# Antibody design against EspC: an interface review

The target was EspC, an excreted virulence factor associated with type VII (ESX) secretion. The site was a largely helical surface with adjoining loops, mixing hydrophobic and charged side chains.

Target sequence, possibly a single domain: MLEEKLDTLSQMMAQHMARPFPPGFRGLNIEDEDMVMLDADAYGWATRVLKGPLSAQYRSGLAQLTLACERVLPAIDDQYAAQYYEHVHDMVVLAAEIESLREK

Starting antibody Fv: VH: QVHLVQSGAEVKKPGASVKVSCKASGYTFLLYFVHWVRQAPGQRLEWMGWIIPYYDYARYSQKFQDRVTITRDTSASTAYMELSSLRSEDTAVYYCALTDPENLLGAFDIWGQGTMVTVSS VL: DIVMTQSPDSLAVSLGERATINCKSSQNLYDESIPGDNLAWYQQKPGQPPKLLFYWASTRASGVPDRFSGSGSGTDFTLTISSLQAEDVAVYYCHQSNDYLPTFGGGTKVEIK

The two are predicted to dock like this:
Amino acid sequence: MLEEKLDTLSQMMAQHMARPFPPGFRGLNIEDEDMVMLDADAYGWATRVLKGPLSAQYRSGLAQLTLACERVLPAIDDQYAAQYYEHVHDMVVLAAEIESLREK
Amino acid sequence: QVHLVQSGAEVKKPGASVKVSCKASGYTFLLYFVHWVRQAPGQRLEWMGWIIPYYDYARYSQKFQDRVTITRDTSASTAYMELSSLRSEDTAVYYCALTDPENLLGAFDIWGQGTMVTVSS
Amino acid sequence: DIVMTQSPDSLAVSLGERATINCKSSQNLYDESIPGDNLAWYQQKPGQPPKLLFYWASTRASGVPDRFSGSGSGTDFTLTISSLQAEDVAVYYCHQSNDYLPTFGGGTKVEIK
Repeated sequence: MLEEKLDTLSQMMAQHMARPFPPGFRGLNIEDEDMVMLDADAYGWATRVLKGPLSAQYRSGLAQLTLACERVLPAIDDQYAAQYYEHVHDMVVLAAEIESLREK
Repeated sequence: QVHLVQSGAEVKKPGASVKVSCKASGYTFLLYFVHWVRQAPGQRLEWMGWIIPYYDYARYSQKFQDRVTITRDTSASTAYMELSSLRSEDTAVYYCALTDPENLLGAFDIWGQGTMVTVSS
Repeated sequence: DIVMTQSPDSLAVSLGERATINCKSSQNLYDESIPGDNLAWYQQKPGQPPKLLFYWASTRASGVPDRFSGSGSGTDFTLTISSLQAEDVAVYYCHQSNDYLPTFGGGTKVEIK
């Protein structure tokens, strides 16, 4: 169960890195989030989860990232960008599920 | 092991521009922040800006934003800082430095050797 | 911009004695996404680039001797050298990078008394 989710997260990370960053999103803020930094933070958090369990302090940061993704997604009009950030959100959700399993 | 190697010392006249290079070796160039920091003789460290090479995305200090441009060449693993409209007050050592977003949030772990830029009339 | 204020500007300490360097930020540097405050310390010797000593206020960088310690939270931070050695003569800087907009303190020069 946990190992399958880690393998899935790793595959999603590779798929994410294969996609071009959405045109026109450099310097764009949506719902007070810099869209480049949101992407970079999601990548960094997912990488940390793949490397091992987060400390309890870090889990609050992952929850904040999840909420940020949920705020920005409805405001994205461009179809490619919406799919790009849906994948980002799915990665963050899976990372949070993995951390929830590690708590038990 | 990661190394940053900067271009050599420059002597410039007021009103000119200078472009300093920072070549990274020993790892992937793409996903770290490359910062530029200067230090005038006897003065504090002064942050100028950063670039994330993967995104070609740069931000600048308010003080420098009108005169500085930070760029990169990913095939050469090199970042560049260009400062225009030079004055004598721009005489300083210019450093590049790295932040690895995975390991050292916000801290500058690896520094280039520095590039002395002298602006004299 | 977040203003970083170091004190004292210079400090003379006898070999083997304690050196204490203070850093105050104009804003709270707490960041719930990291295991500490968003503050770093650097050592800089003449003609050299700065060397990282601490990040997240109190987390030691690799290769930094045990006599160095970082402490504090919120707006008030301290770098302590418990027993000053000759090789510790340098200028020390604090640094914050909240919102990826870094600023540095003015530096503290540490000398042998």

All structures and binding outcomes here were computed, and none was measured. Numbering runs sequentially along each chain. Binder positions are marked heavy-chain or light-chain, and all other residues belong to the target. Each design was compared with the best so far, called the working design.

## Design 1

Light-chain P35K in CDR-L1 and W56S in CDR-L2 replaced two residues that both rested against Tyr58. Relative to the starting antibody, predicted binding improved, and this became the working design.

The lysine lay along Gln57 and Ser60, while the serine made no stable contact. Light-chain Ser33 gained a backbone-to-backbone hydrogen bond with Gly61, and light-chain Ile34 reached Trp45. Removing two rigid rings may have let CDR-L1 settle against the helix.

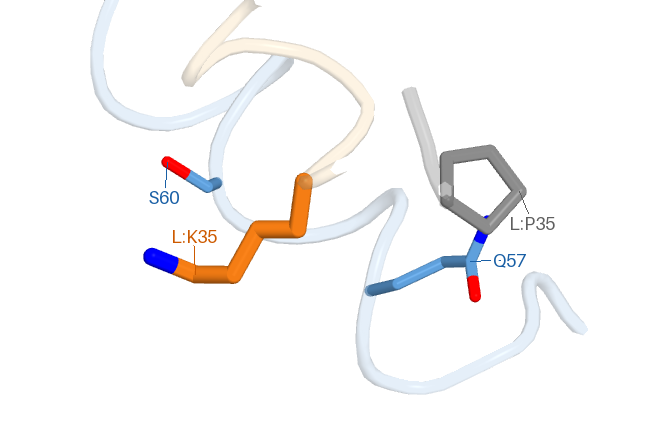
Light-chain P35K near Gln57 and Ser60, with the old binder overlaid on the new pose, the old side chain gray, the new one orange and target residues blue. Each close-up shows one of several predicted models, with close polar atoms joined by dashes; only those that persist from model to model count as bonds in the text.

## Design 2

Heavy-chain L30P and P101N were combined with light-chain D99R. Of the old residues, only the proline had a steady contact, a backbone hydrogen bond to Arg48. The combination was predicted to enhance affinity and became the working design.

Heavy-chain Pro30 packed on Met17 and Tyr43, and heavy-chain Asn101 hydrogen-bonded to the Ala40 backbone. Light-chain Arg99 lay against Met37 and formed a salt bridge with Asp41. Offering that carboxylate a positive partner plausibly helped, though all three changes added contacts.

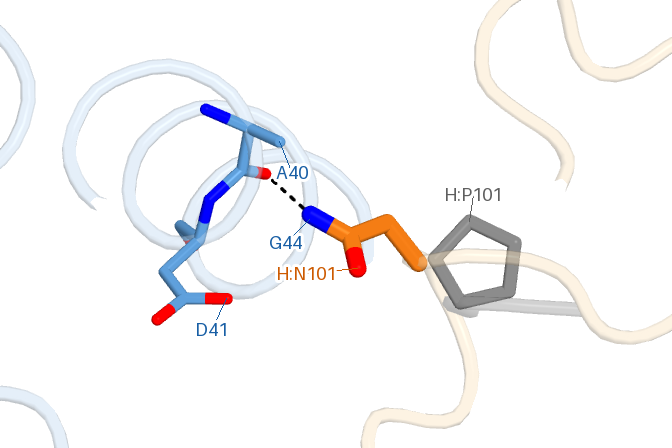
Heavy-chain P101N with Ala40, Asp41 and Gly44.

## Design 3

Heavy-chain N101P and E102D, both in CDR-H3, came with light-chain I34Y. The asparagine had bonded to Ala40, and the glutamate had touched Thr47 and Arg48 and paired with Lys51. The isoleucine had contacted Trp45, Gln57 and Tyr58. The result was probably a worse binder by prediction and was set aside.

The aspartate preserved the salt bridge, but the proline, now against Tyr43, could not donate a hydrogen bond. The tyrosine retained only Trp45, and heavy-chain Pro30 lost Met17 and Tyr43. These scattered losses may have outweighed new contacts around Gln57 and Tyr58.

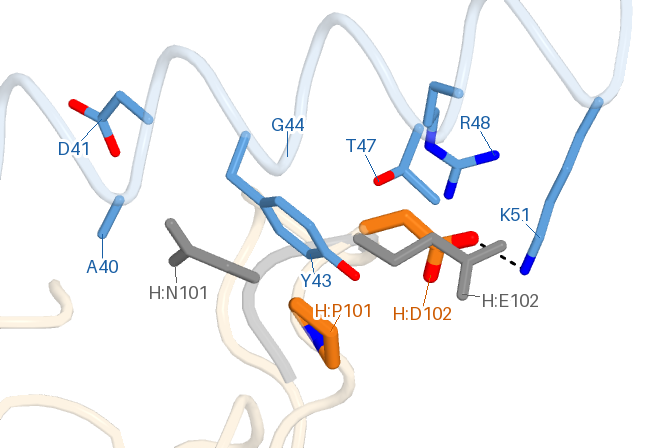
Heavy-chain E102D and N101P with Ala40, Asp41, Tyr43, Gly44, Thr47, Arg48 and Lys51.

## Design 4

Heavy-chain N101P and light-chain K35P and R99D restored three starting residues. The outgoing ones had contacted, respectively, Ala40, Gln57 and Ser60, and Met37 and Asp41. Benchmarked against the working design, this variant ranked lower for predicted binding and was dropped.

The Ala40 bond and Asp41 salt bridge disappeared. Light-chain Pro35 packed on Gln57 and Tyr58, but its loop lost backbone bonds to Ser60 and Gly61, suggesting that proline hindered the loop's fit.

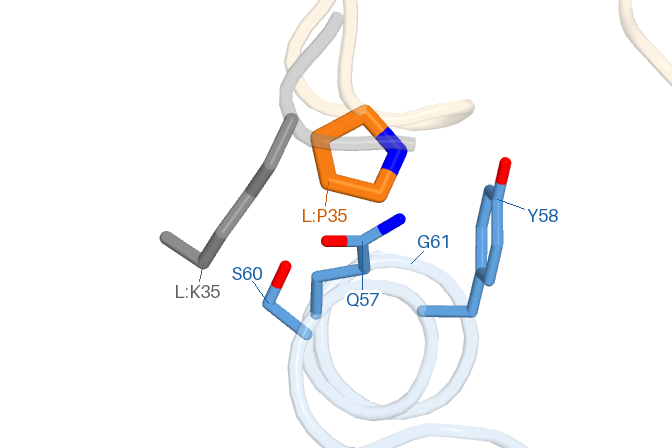
Light-chain K35P with Gln57, Tyr58, Ser60 and Gly61.

## Design 5

This design made heavy-chain P30L, Y54R and N101F. The proline had packed on Met17 and Tyr43, the tyrosine had packed on Met17 and bonded to its backbone, and the asparagine had bonded to Ala40. Computed affinity turned out about the same, so design 2 stayed.

The leucine lost contact, while the phenylalanine packed on Ala40 and Tyr43. The arginine hydrogen-bonded to Tyr84 and the backbones of His16, Met17 and Arg19, as suits a side chain with several donors. Gains and losses may have cancelled.

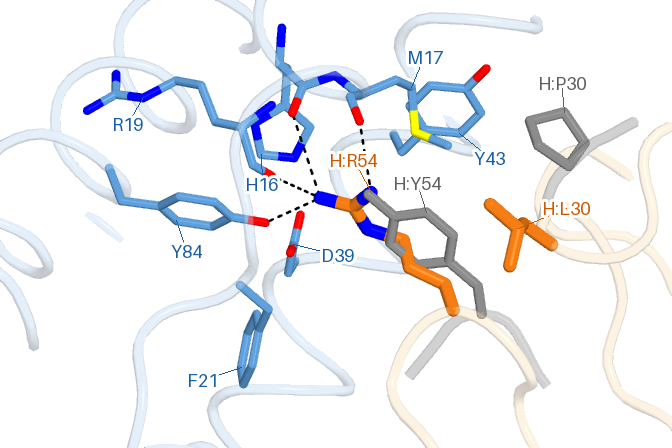
Heavy-chain Y54R and P30L with His16, Met17, Arg19, Phe21, Asp39, Tyr43 and Tyr84.

## Design 6

Heavy-chain L31I, R59K and E102D were all conservative changes. The leucine had touched Met17, Ala40 and Tyr43, and the arginine had paired with Asp34. The glutamate had contacted Thr47, Arg48 and Lys51. Together the changes were expected to make binding tighter, and this became the working design.

The isoleucine kept only Tyr43, the lysine grazed Asp34, and the aspartate grazed Arg48. With two salt bridges gone, the contacts did not explain the improvement.

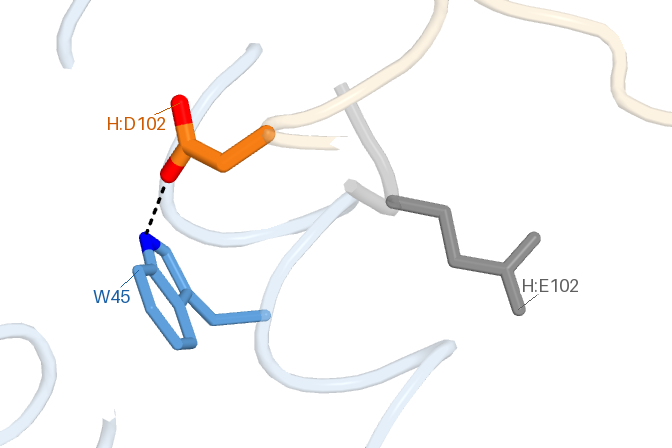
Heavy-chain E102D near Trp45, with the old binder overlaid on the new pose.

## Design 7

Heavy-chain I31V and Y57W joined light-chain R99S. The isoleucine had touched Tyr43, and the arginine Met37 and Asp41. The tyrosine, in CDR-H2, had packed on Arg26, Gly27, Asp34 and Val36 and hydrogen-bonded to Asp34. Predicted binding deteriorated sharply, and the changes were discarded.

The valine added Met17 and Ala40, but the tryptophan lost Asp34 and the serine made no lasting contact. Losing the partners of two target aspartates at once was a likely cause.

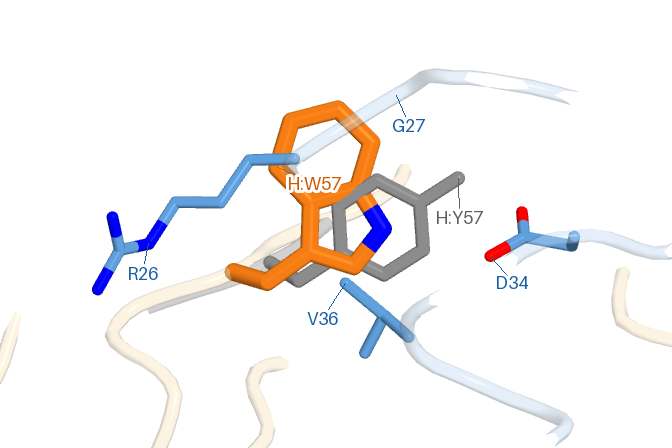
Heavy-chain Y57W with Arg26, Gly27, Asp34 and Val36.

## Design 8

Heavy-chain D56G and N103D came with light-chain S56R. The aspartate had held Arg26 through a salt bridge and a backbone hydrogen bond, the asparagine had brushed Arg48, and the serine had no steady partner. The variant was affinity-neutral in the model, so design 6 stayed.

The glycine gave up Arg26, while both other new residues hydrogen-bonded to Tyr58 and the arginine packed on Gln57 and Tyr58. Either these compensated, or the Arg26 pairing was worth little.

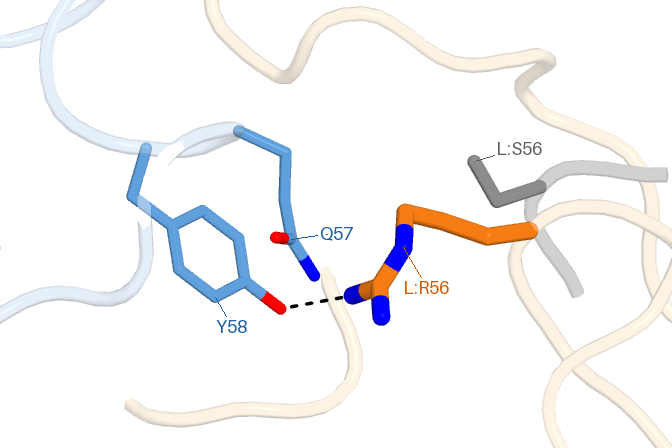
Light-chain S56R with Gln57 and Tyr58.

## Design 9

Heavy-chain I52Y accompanied light-chain R99Q and Y100V in CDR-L3. The isoleucine had skimmed Val36 and Met37. Both light-chain residues had packed on Met37, with the arginine also bridging to Asp41. The prediction was a much worse binder, which was not kept.

The new tyrosine reached Ala40, but both CDR-L3 positions lost contact, and CDR-H1 lost packing on Met17, Thr47 and Lys51. Uncovering Met37 and removing the charge beside Asp41 probably weakened the center of the interface.

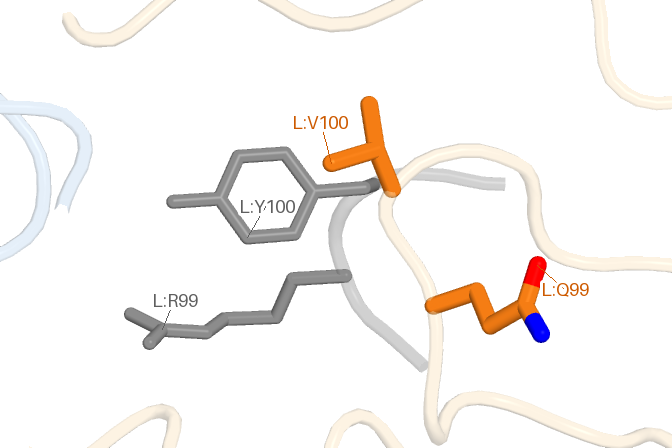
Light-chain R99Q and Y100V, with the old binder overlaid on the new pose and no target residue near enough to draw.

## Design 10

Heavy-chain F29S and K59Q were paired with light-chain I34L. The phenylalanine had packed on Thr47 and Lys51, and the lysine had grazed Asp34. The isoleucine had touched Tyr58 and made a backbone bond to Gln57. The variant ranked about equally for predicted binding, leaving design 6 in place.

The serine only brushed Tyr43, the glutamine had no stable contact, and the leucine shifted to Trp45. The lost contacts may have been minor, or offset by new heavy-chain packing on Met17, Gly44 and Arg48.

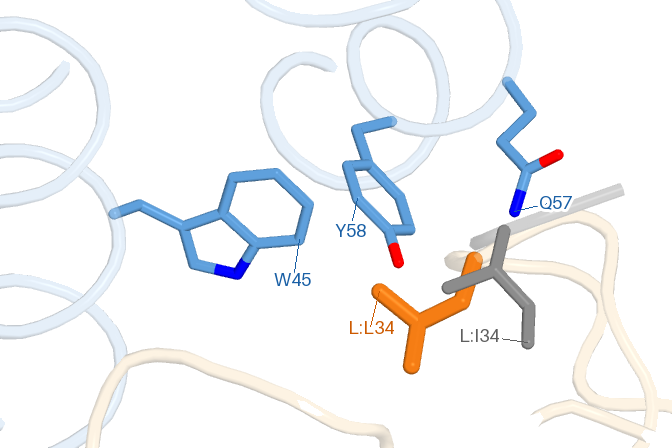
Light-chain I34L with Trp45, Gln57 and Tyr58.

## Design 11

Heavy-chain N103D and L104F altered CDR-H3, where the asparagine had skimmed Arg48 and the leucine had no steady contact. Modelled affinity was essentially unchanged, and neither change was kept.

The aspartate found no partner. The phenylalanine packed on Asp41 and Trp45, apparently with little net benefit.

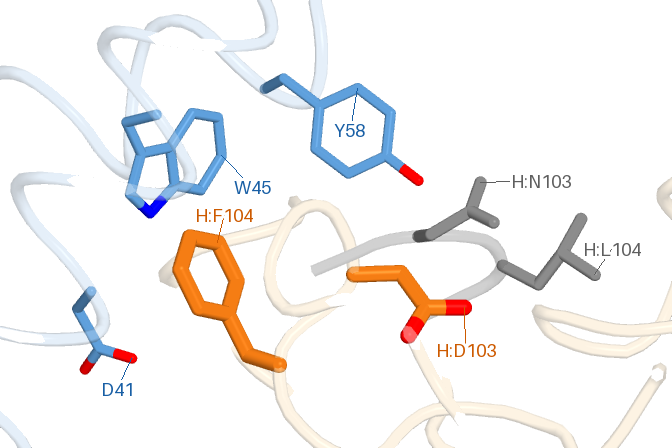
Heavy-chain L104F and N103D with Asp41, Trp45 and Tyr58, the old binder overlaid on the new pose.

## Design 12

Heavy-chain P30L replaced the proline lying on Met17 and Tyr43, and light-chain S56F replaced a serine with no stable contact. The pair was expected to weaken binding and was dropped.

The phenylalanine packed on Gln57 and Tyr58, but the leucine again made no contact, and heavy-chain Phe29 lost Thr47 and Lys51. Proline may have held CDR-H1 in a useful shape, its loss masked in design 5 by the accompanying changes.

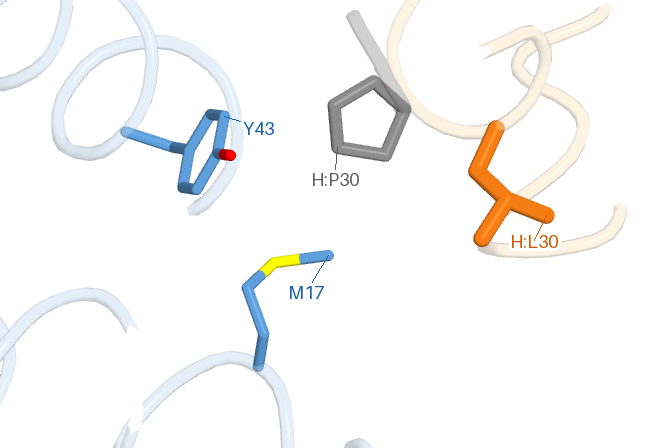
Heavy-chain P30L with Met17 and Tyr43.

## Design 13

Heavy-chain Y57K and N101Y came with light-chain S33I. The tyrosine had spanned Arg26, Gly27, Asp34 and Val36. The asparagine by now only brushed Ala40, Gly44 and Arg48, and the serine had a backbone bond to Gly61. Predicted binding deteriorated greatly, so design 6 stayed.

The lysine paired with Asp34 and kept Val36 but lost Arg26 and Gly27. The new tyrosine grazed Gly44, and the isoleucine packed on Gly61 with a backbone bond to Ser60. Alongside design 7, this suggested that heavy-chain position 57 needed both ring and hydroxyl, though neither design isolated it.

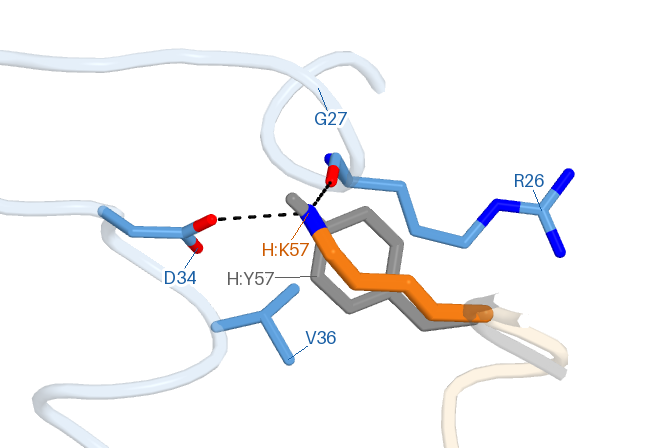
Heavy-chain Y57K with Arg26, Gly27, Asp34 and Val36.

## Design 14

Heavy-chain I31A and D56E joined light-chain I34T. The outgoing residues had contacted, respectively, Tyr43, Arg26, and Gln57 and Tyr58. The set was predicted to reduce affinity greatly and was discarded.

The alanine touched only Ala40, the glutamate scarcely reached Arg26, and the threonine kept Tyr58 without the Gln57 bond. Designs 8 and 10 had tolerated losing the Arg26 and Gln57 bonds, so shrinking two hydrophobic side chains, or accumulating losses, seemed the likelier cause.

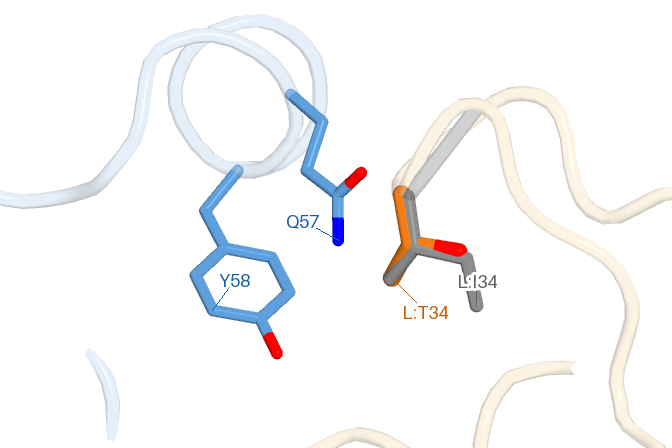
Light-chain I34T with Gln57 and Tyr58.

## Design 15

Heavy-chain L104F replaced a leucine without a steady partner, and light-chain K35Y replaced the lysine on Ser60. By prediction this was probably a neutral pair, and design 6 stayed.

The phenylalanine packed on Trp45 and Tyr58, and the tyrosine on Gln57 and Ser60. Extra aromatic contact on this side again seemed to add little.

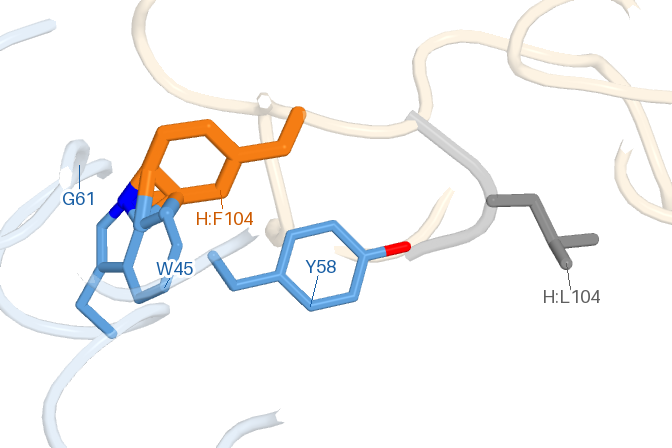
Heavy-chain L104F with Trp45, Tyr58 and Gly61, the old binder overlaid on the new pose.

## Design 16

Heavy-chain P30T and I31L were combined with light-chain K35Y. The proline had touched Met17 and Tyr43, the isoleucine Tyr43, and the lysine Ser60. Against the working design, the variant ranked lower for predicted binding and was not kept.

The threonine only skimmed Tyr43, the leucine packed on Ala40 and Tyr43, and the tyrosine made the same contacts as in design 15. Its apparent tolerance there pointed to the CDR-H1 changes as the cause.

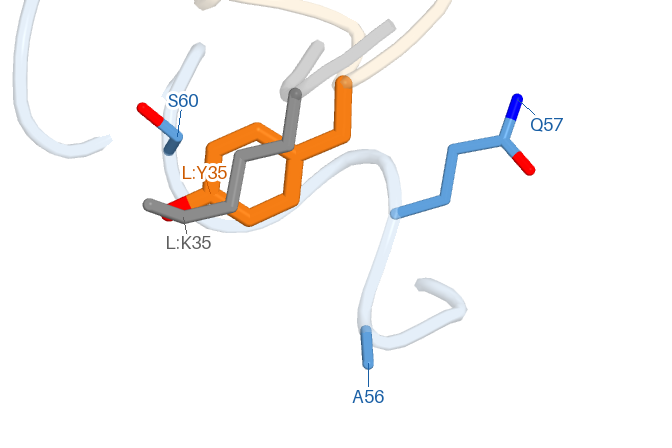
Light-chain K35Y with Ala56, Gln57 and Ser60.

## The final design

Design 6 was the best overall, with a confidently modelled interface and far better predicted binding than the start. It carried heavy-chain L30P, L31I, R59K, P101N and E102D, and light-chain P35K, W56S and D99R.

Final sequence: VH: QVHLVQSGAEVKKPGASVKVSCKASGYTFPIYFVHWVRQAPGQRLEWMGWIIPYYDYAKYSQKFQDRVTITRDTSASTAYMELSSLRSEDTAVYYCALTDNDNLLGAFDIWGQGTMVTVSS VL: DIVMTQSPDSLAVSLGERATINCKSSQNLYDESIKGDNLAWYQQKPGQPPKLLFYSASTRASGVPDRFSGSGSGTDFTLTISSLQAEDVAVYYCHQSNRYLPTFGGGTKVEIK

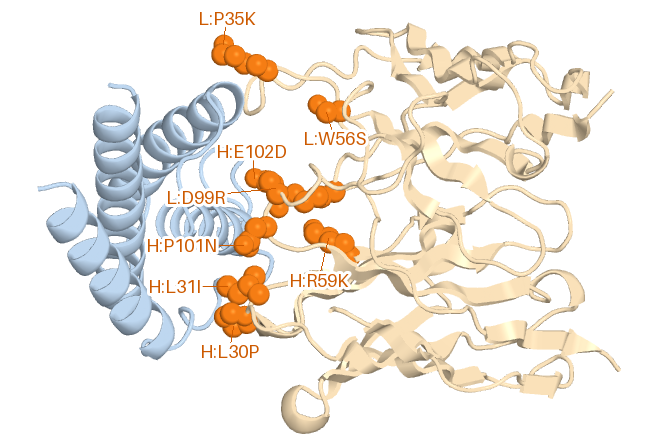
The whole final complex, with the target pale blue, the binder pale orange and side chains that differ from the start as orange spheres.

## What the predictions favored

Changes always came in groups, so each preference is an inference. The clearest was for light-chain Arg99, with its charge against Asp41, and heavy-chain Tyr57, with its ring on Arg26, Gly27 and Val36 and its hydroxyl available to Asp34. Every design that replaced either had weaker predicted binding.

The predictions also favored hydrophobic cover for Met37, supplied by light-chain Tyr100 and heavy-chain Phe33 and Trp50. Heavy-chain Tyr55 packed on Phe21 and Val36 and hydrogen-bonded to Asp39, although it, Phe33 and Trp50 were never varied. Beside Met17 and Tyr43, compact, nonpolar heavy-chain Pro30 and Ile31 were preferred. Along the Gln57 to Gly61 helix, light-chain CDR-L1 did best with its backbone free to hydrogen-bond and isoleucine or leucine at position 34.

Changes to avoid were a return to proline at light-chain 35 or heavy-chain 101, an acidic or neutral residue at light-chain 99, and smaller side chains at heavy-chain 31. Added aromatic bulk near Trp45 and Tyr58 brought no predicted gain, and the salt bridges from heavy-chain positions 59 and 102 appeared dispensable.